An arginine sits in a loop of the omega subunit of DNA-directed RNA polymerase, a positive charge on a patch otherwise rich in glutamates and small greasy residues. That patch is our target, and our binder is an antibody Fv. Every structure and binding change here comes from a computer model's assessment of predicted interfaces, with nothing measured.

The target: MARVTVEDCLEHVDNRFELVMLSTKRARQLATGGKEPRVAWENDKPTVVALREIAEGIVTNEFIAAEEIVTEDPVFAAFEDENNEAV

The starting antibody: VH: QVQLQQSGPGLVKPSQTLSLTCGISGDSISSTSYAWNWLRQSPSRGLEWLGRTYLASKWFNDYAVSMKSRITINPDTSRNQFSLQLNSVTPEDTAVYYCARKPLSRLASSRDDGDVWGRGTLVTVSS VL: QSVLTQPPSASGTPGQRVTISCSGSSSFSGKSHINWYQQVPGKPPKLLIYYNNKRPSGVSDRFSGSKSGTSASLAISGLQSEDEADYYCEAKLSSTLSYVFGGGTKLTVL

Predicted starting complex, target first:
Amino acid sequence: MARVTVEDCLEHVDNRFELVMLSTKRARQLATGGKEPRVAWENDKPTVVALREIAEGIVTNEFIAAEEIVTEDPVFAAFEDENNEAV
Amino acid sequence: QVQLQQSGPGLVKPSQTLSLTCGISGDSISSTSYAWNWLRQSPSRGLEWLGRTYLASKWFNDYAVSMKSRITINPDTSRNQFSLQLNSVTPEDTAVYYCARKPLSRLASSRDDGDVWGRGTLVTVSS
Amino acid sequence: QSVLTQPPSASGTPGQRVTISCSGSSSFSGKSHINWYQQVPGKPPKLLIYYNNKRPSGVSDRFSGSKSGTSASLAISGLQSEDEADYYCEAKLSSTLSYVFGGGTKLTVL
């Protein structure tokens, strides 16, 4: 039996669309965003690890938002938000 | 059978550091299925979760927001134990302190075999 | 103050069904999962219910849990004298991966 089911994930998100959105965001954090998973890798790909994190109730939209704030590149954020204002 | 054995002083003076240790027998602190928790209980505050340490992709710590500035929990893999340090204690930190092994998560589709708790250690903070 | 509110006491007679409530604040989402603990005097807490309504191995089916919105309930059917204990609800705070307990309910068996 698989350790993780869609049913397990749906206990933590409202529907399958939200599950895809959440798991995609988290998989990107793990693959290219420099984040470490809160479950063991077990030689799984980032998408599977993200689903395991969601099923265990560890990863939510609130959790992802909190991690994005900590690691966001200040220089990149300044280009997007501040327009490189000279002072 | 998994057992947790707590040790540490029962009396600490205000402004000092409270230090406790929890030894583990029957399991490894490096198990990725479990987290290693500290909690406390007092008549005025009831039961409080303080924080945990666990091994996932690396060692992680999670701390209660109210405790983050004062608390440190460290695993010691060579001795198969984990510690609690709480800095700058006041009489409000007087409590029975527990260590506990808890599943890292409680999946809806699987049975949970429960927690393992230490017996508790009364720590009094007093001049 | 506790995010989770429990009545400070409850009582019943042997054989009756008793319920203990646990109410969360509005910041406590409907997707949060509630655990219940029993604490007999002089012993550490013991898990009775996890994930709102699941029982660990070895816990009697006289104990059941339910959750609706921000409110949860522990039910004890066929009340026995050994059920006299303190009962706590617990929930996880999602953004901080931290846990909170209710204030506890002292159950007296009359």

Antibody residues are marked HC (heavy chain) or LC (light chain) and numbered sequentially along each chain; unmarked residues belong to the target. Each trial mutates the best design so far, the parent.

The arginine is Arg38. At the start, it forms a salt bridge with HC Asp62 and a hydrogen bond with HC Tyr54, while HC Phe60 lies across Glu36, Pro37 and Arg38. CDR-H3 rests near Ala55 and Glu56, and the light chain reaches from Glu11 to Phe63.

Trial 1 is HC L55R, and its predicted effect on binding is neutral. Neither leucine nor arginine makes lasting contact from this CDR-H2 position, so the new charge has no apparent partner. The leucine stays.

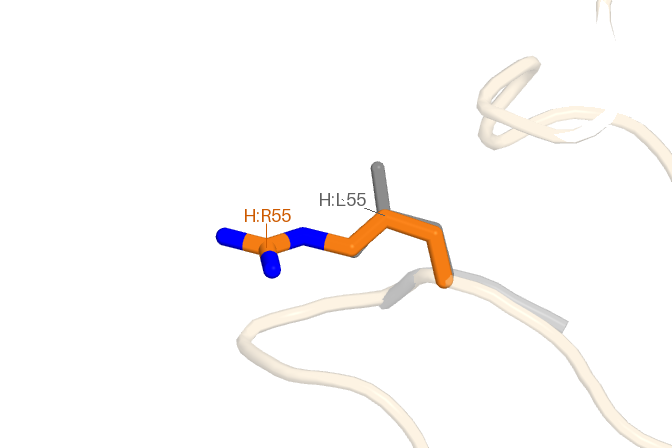
HC L55R, with the old side chain in gray and the new in orange; target residues, blue in these close-ups, are too distant to appear. Here and below, any dashes link polar atoms that lie close in one sampled model; the text follows the consensus of the predictions, so the two can differ.

In trial 2, given HC A56G, the antibody is predicted to bind better. The CDR-H2 alanine rests on Arg38 and Val39, whereas glycine only grazes that loop. But HC Ser57 gains backbone-to-backbone hydrogen bonds with Pro37 and Val39, and HC Tyr54 settles against Arg38. In this setting, removing a methyl may let the backbones fit more closely. This becomes the parent.

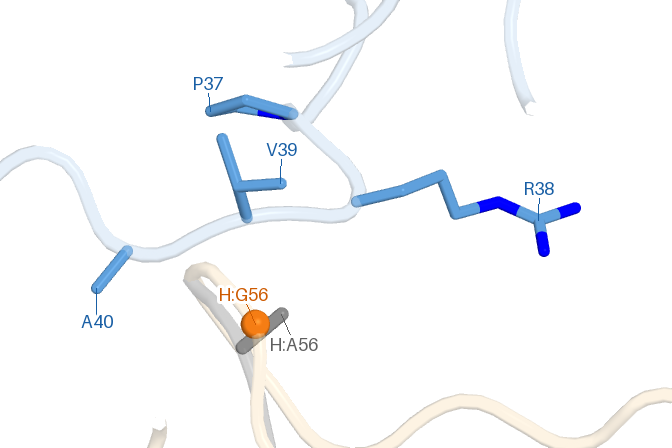
HC A56G beside Pro37, Arg38, Val39 and Ala40.

Trial 3 makes HC L104Y in CDR-H3, and next to the parent, the variant is predicted to bind better. Leucine hardly reaches Arg38. Tyrosine hydrogen-bonds to its backbone and lies against Ile58, suggesting that a ring with a polar tip suits this partly greasy spot. The HC Arg106 backbone also gains a bond to Glu56, and LC His33 one to the Glu11 backbone, though some packing on those glutamates is lost. The tyrosine is carried forward.

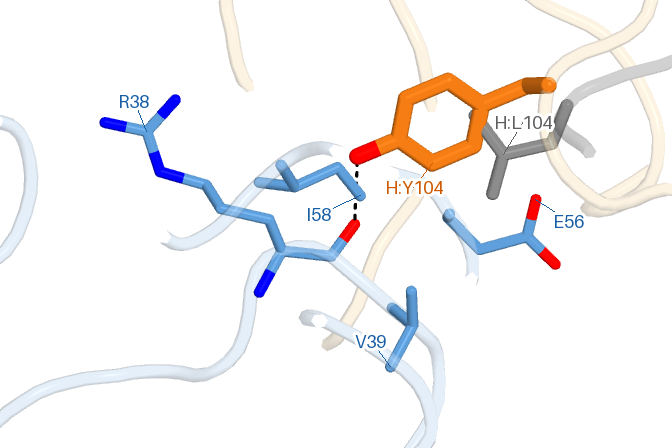
HC L104Y with Arg38, Val39, Glu56 and Ile58.

Trial 4, LC Y51Q, is expected to leave the antibody about as able to bind. The CDR-L2 tyrosine leans on His12, while glutamine finds no stable partner. That contact seems to be worth little, and the parent is unchanged.

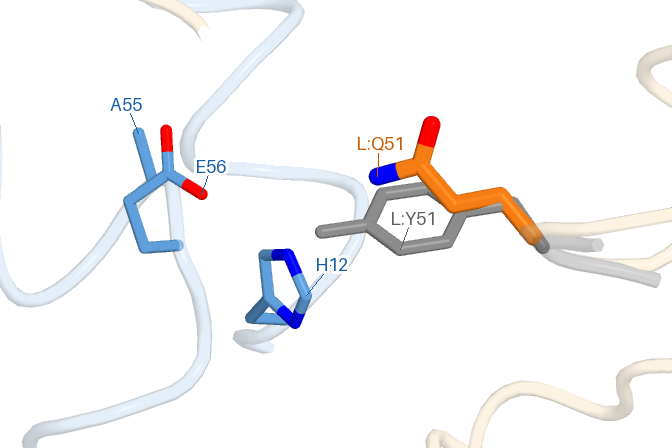
LC Y51Q near His12, Ala55 and Glu56.

Trial 5 tries LC Y51H, and the computed effect on binding is neutral. Histidine keeps a ring here but loses the His12 contact, and LC His33 comes off Glu11. This edge of the interface appears forgiving. The tyrosine remains.

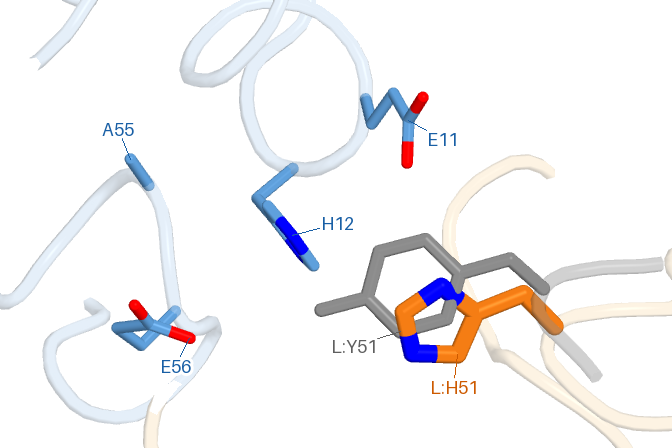
LC Y51H near Glu11, His12, Ala55 and Glu56.

If the antibody takes HC W59V, HC Y104F and LC F28I together, as in trial 6, it is expected to bind worse. HC Phe104 still meets Ile58 but lacks the hydroxyl that bonds to the Arg38 backbone. That is a plausible cause, though the other mutations, which make no lasting target contact before or after, could alter loop shape. None is kept.

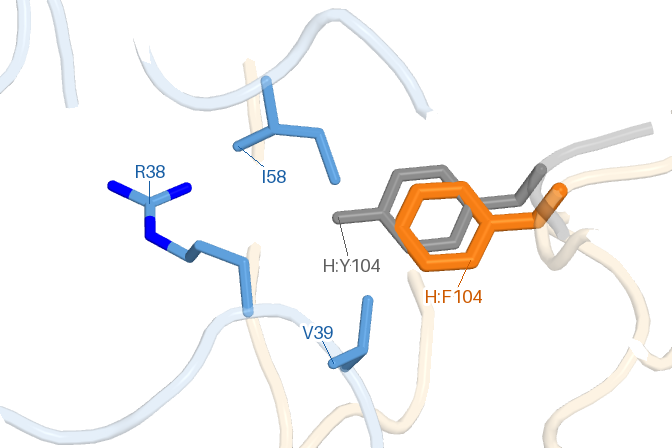
HC Y104F with Arg38, Val39 and Ile58.

Trial 7 is HC F60A, which next to the parent is predicted to bind far worse. The CDR-H2 phenylalanine covers Glu36, Pro37 and Arg38, and with alanine the model cannot place the antibody reliably. A methyl presumably cannot replace that broad surface. The parent stands.

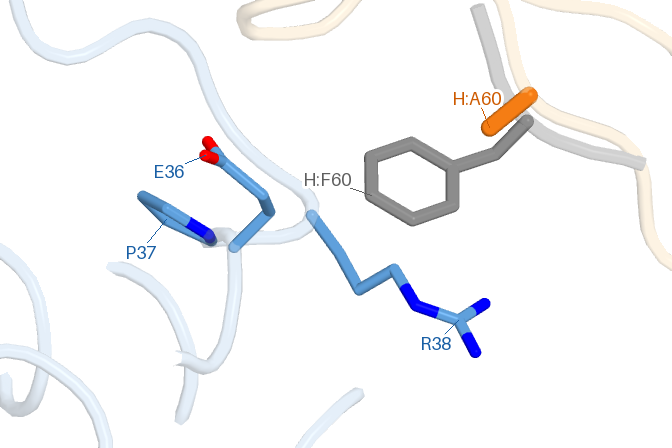
HC F60A laid onto the parent's pose, with Glu36, Pro37 and Arg38.

Trial 8, LC Y51L, is expected to leave binding much as it is. Leucine only brushes His12, where tyrosine rests against it. Polar and greasy replacements alike seem acceptable here, but neither kind earns a place.

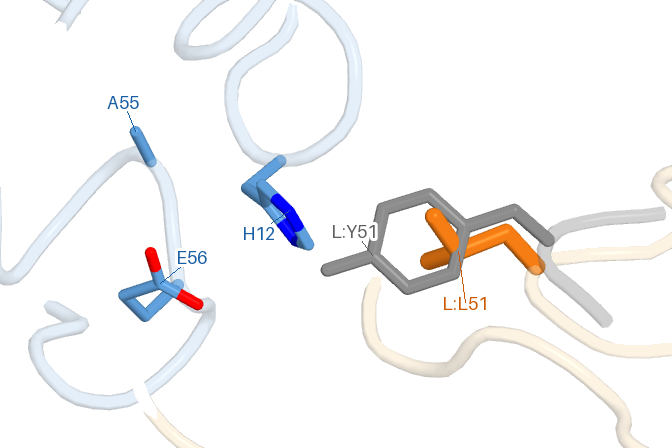
LC Y51L near His12, Ala55 and Glu56.

Trial 9 combines HC Y54D, LC Y51F and LC S95N, and the predicted effect on binding is strongly negative. In the parent, these positions touch Arg38, His12 and Glu62, respectively. The variant has no dependable binding arrangement, so contacts cannot explain the drop. The tolerance of LC position 51 casts suspicion on the other mutations without separating them. All are dropped.

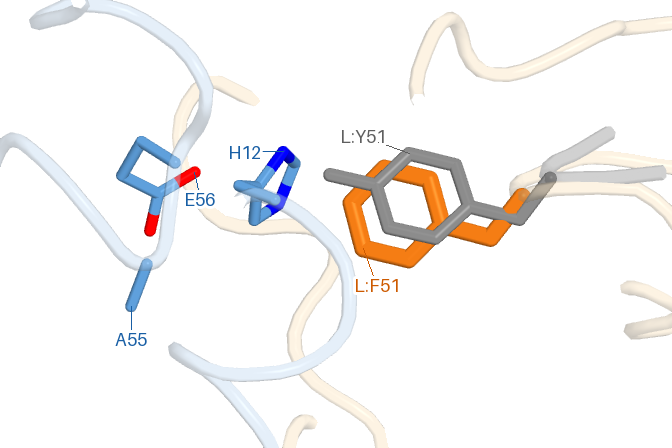
LC Y51F with His12, Ala55 and Glu56.

With HC F60I, in trial 10, the antibody is expected to bind far worse. Again the ring over Glu36, Pro37 and Arg38 is gone, and no convincing complex emerges. Isoleucine is greasy but branched, which suggests this loop needs a broad, flat partner. The mutation is discarded.

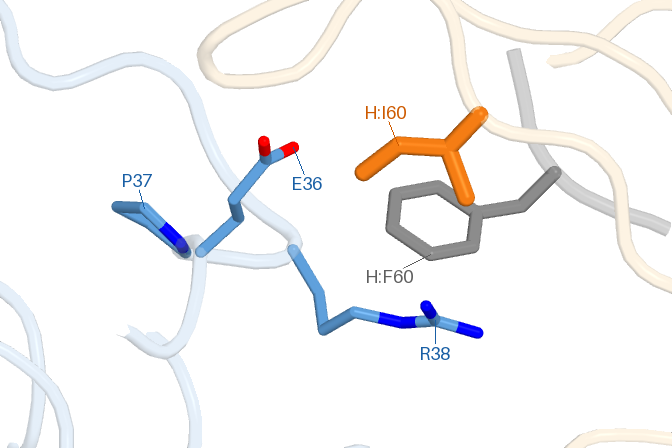
HC F60I beside Glu36, Pro37 and Arg38.

Trial 11 brings together HC Y54N, HC G56A and HC F60W, and next to the parent, the variant is predicted to bind better. HC Trp60 keeps an aromatic face on Glu36 and Arg38 and adds a hydrogen bond to the Pro37 backbone, something tryptophan's ring NH allows and phenylalanine's ring does not. The restored HC Ala56 touches Val39, while HC Asn54 gives up the tyrosine's bond to Arg38. Elsewhere, LC Ser94 meets Thr60, and HC Ser57 loses its backbone-to-backbone bond with Pro37. The tryptophan is an appealing explanation, but no mutation is isolated. All three enter the new parent.

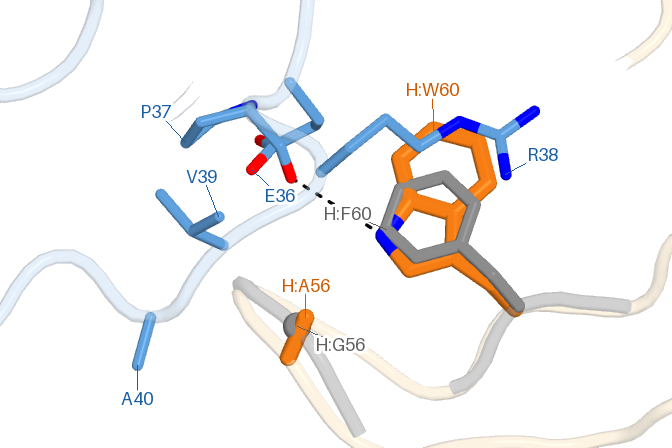
HC F60W and HC G56A with the target loop from Glu36 to Ala40.

Trial 12, HC L107S, is predicted to leave the antibody about as able to bind. The CDR-H3 leucine touches Asp8, Ala55 and Glu56 and bonds to Glu56 through its backbone; serine merely skims Glu42. HC Ser105 also loses its bond to Glu56. New packing of HC Arg106 on Glu56 may compensate, but the contacts don't fully explain the tie. The leucine stays.

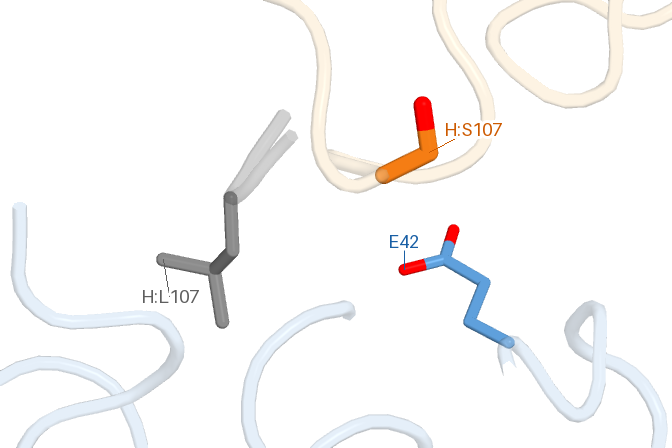
HC L107S near Glu42, with the parent laid onto the new pose.

Trial 13 is the reversion HC Y104L, and its modelled effect on binding is strongly negative. Leucine rests on Glu56, abandoning the tyrosine's contacts with Arg38 and Ile58. HC Ser105 and HC Arg106 lose their bonds to Glu56, and HC Arg52 ends up near the like charge of Arg38. The tyrosine, which is retained, seems to position its neighbors as well as itself.

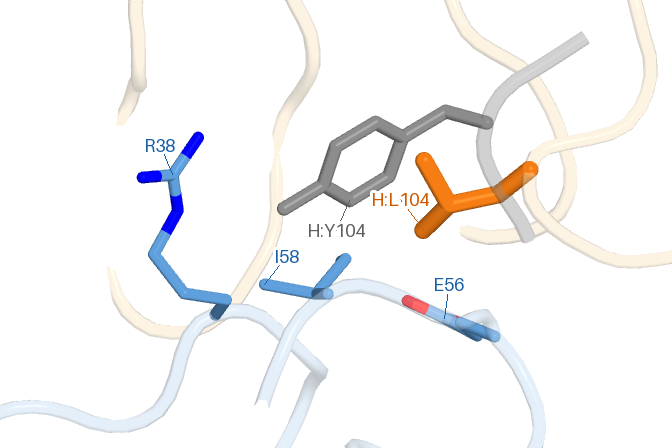
HC Y104L with Arg38, Glu56 and Ile58.

If the antibody is given LC L97K, as in trial 14, it is expected to bind far worse. The CDR-L3 leucine nestles against Ile58 and Phe63. Lysine loses that hydrophobic fit and puts a positive charge near Arg38, which HC Arg52 also approaches. Lost packing and repulsion probably both contribute, and the leucine is kept.

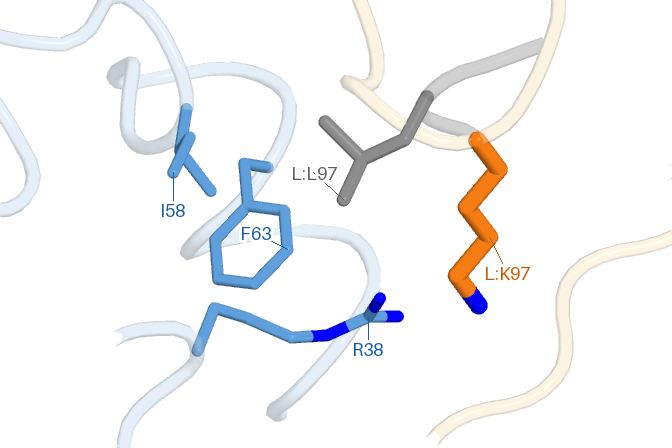
LC L97K with Arg38, Ile58 and Phe63.

Trial 15 makes HC Y104R, and next to the parent, it is predicted to bind far worse. The new arginine forms a salt bridge with Glu56, but the Arg38 and Ile58 contacts vanish, as do the bonds that HC Arg106, HC Leu107 and LC Tyr51 make to Glu56. A charge pair is apparently poor payment for that network, so the parent holds.

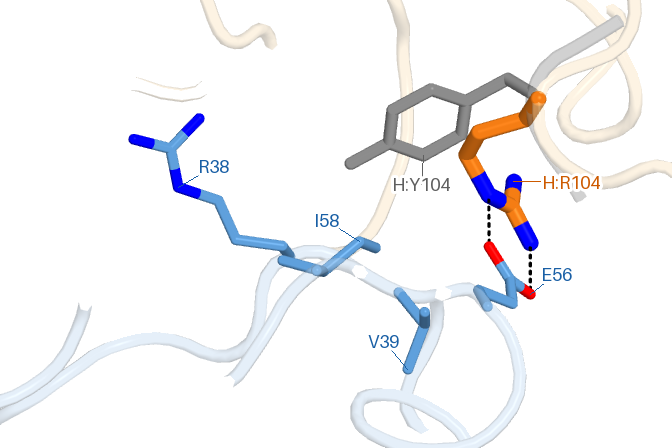
HC Y104R with Arg38, Val39, Glu56 and Ile58.

Trial 16, with HC K58S, HC Y104F and LC S94G, is expected to leave the antibody much less able to bind. HC Ser58 hydrogen-bonds to Glu36 where lysine packed, and LC Gly94 loses Thr60. HC Phe104 touches Val39 and Ile58 but has no bond to the Arg38 backbone, which HC Asn54 now engages. The antibody shifts, pulling HC Ser57 off Pro37. The missing hydroxyl is again a suspect, though blame cannot be assigned. The set is rejected.

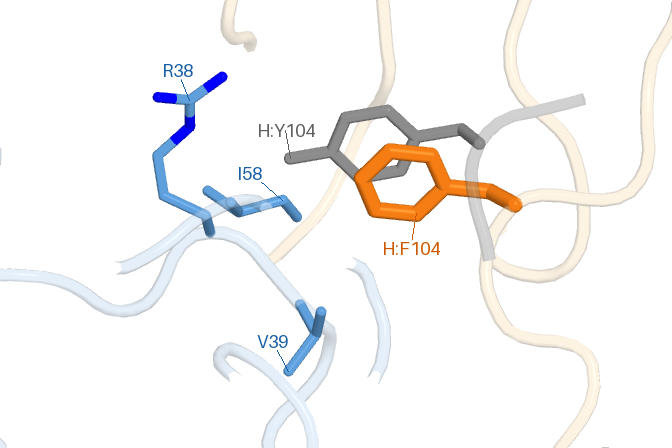
HC Y104F beside Arg38, Val39 and Ile58.

Trial 17 combines HC S57E, LC K92N and LC S94G, and the predicted effect on binding is strongly negative. HC Glu57 still touches Pro37 and reaches Trp41, trading serine's bond to the Pro37 backbone for one to the Trp41 backbone. The light chain mutations lose the bond to the Gly57 backbone and the packing on Thr60. LC Ser95 and LC Thr96 find new bonds along the Glu56 to Ile58 backbone, evidently too little to compensate. No single culprit is identifiable, and nothing is kept.

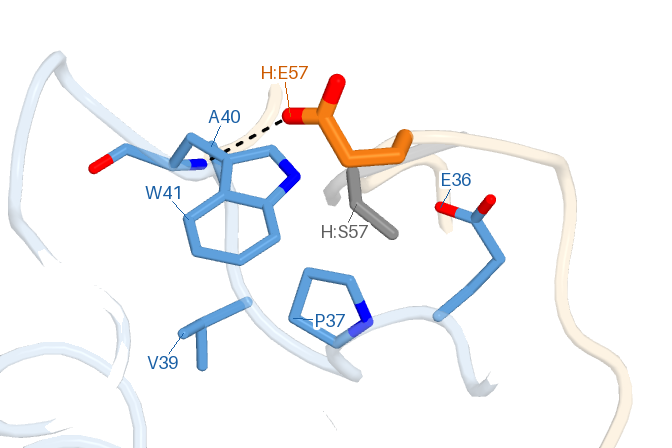
HC S57E with Glu36, Pro37, Val39, Ala40 and Trp41.

The best design is therefore the one from trial 11, with a confidently modelled interface and far better predicted binding than the start. It carries HC Y54N, HC F60W and HC L104Y, with HC position 56 back at alanine.

Its sequence: VH: QVQLQQSGPGLVKPSQTLSLTCGISGDSISSTSYAWNWLRQSPSRGLEWLGRTNLASKWWNDYAVSMKSRITINPDTSRNQFSLQLNSVTPEDTAVYYCARKPYSRLASSRDDGDVWGRGTLVTVSS VL: QSVLTQPPSASGTPGQRVTISCSGSSSFSGKSHINWYQQVPGKPPKLLIYYNNKRPSGVSDRFSGSKSGTSASLAISGLQSEDEADYYCEAKLSSTLSYVFGGGTKLTVL

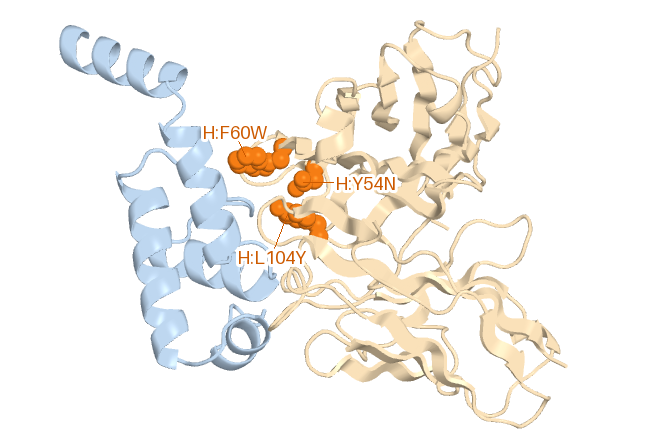
The final complex, with the target pale blue, the antibody pale orange and side chains that differ from the start as orange spheres.

The predictions favor a binder built around Arg38 and the nearby hydrophobic residues. HC position 60 wants a large aromatic against the Glu36 to Arg38 loop, with tryptophan in the best design. HC position 104 wants tyrosine, whose ring meets Ile58 while its hydroxyl reaches the Arg38 backbone. LC position 97 favors a greasy side chain, leucine, against Ile58 and Phe63. The salt bridge from HC Asp62 and the contacts of HC Ser57, LC Lys92 and LC Ser94 are sensible to preserve, though none is tested alone.

There appears to be more freedom at HC positions 55 and 107 and LC position 51. What the predictions discourage is replacing the key rings with aliphatic side chains, crowding Arg38 with positive charge, or giving up a well-seated tyrosine for a salt bridge.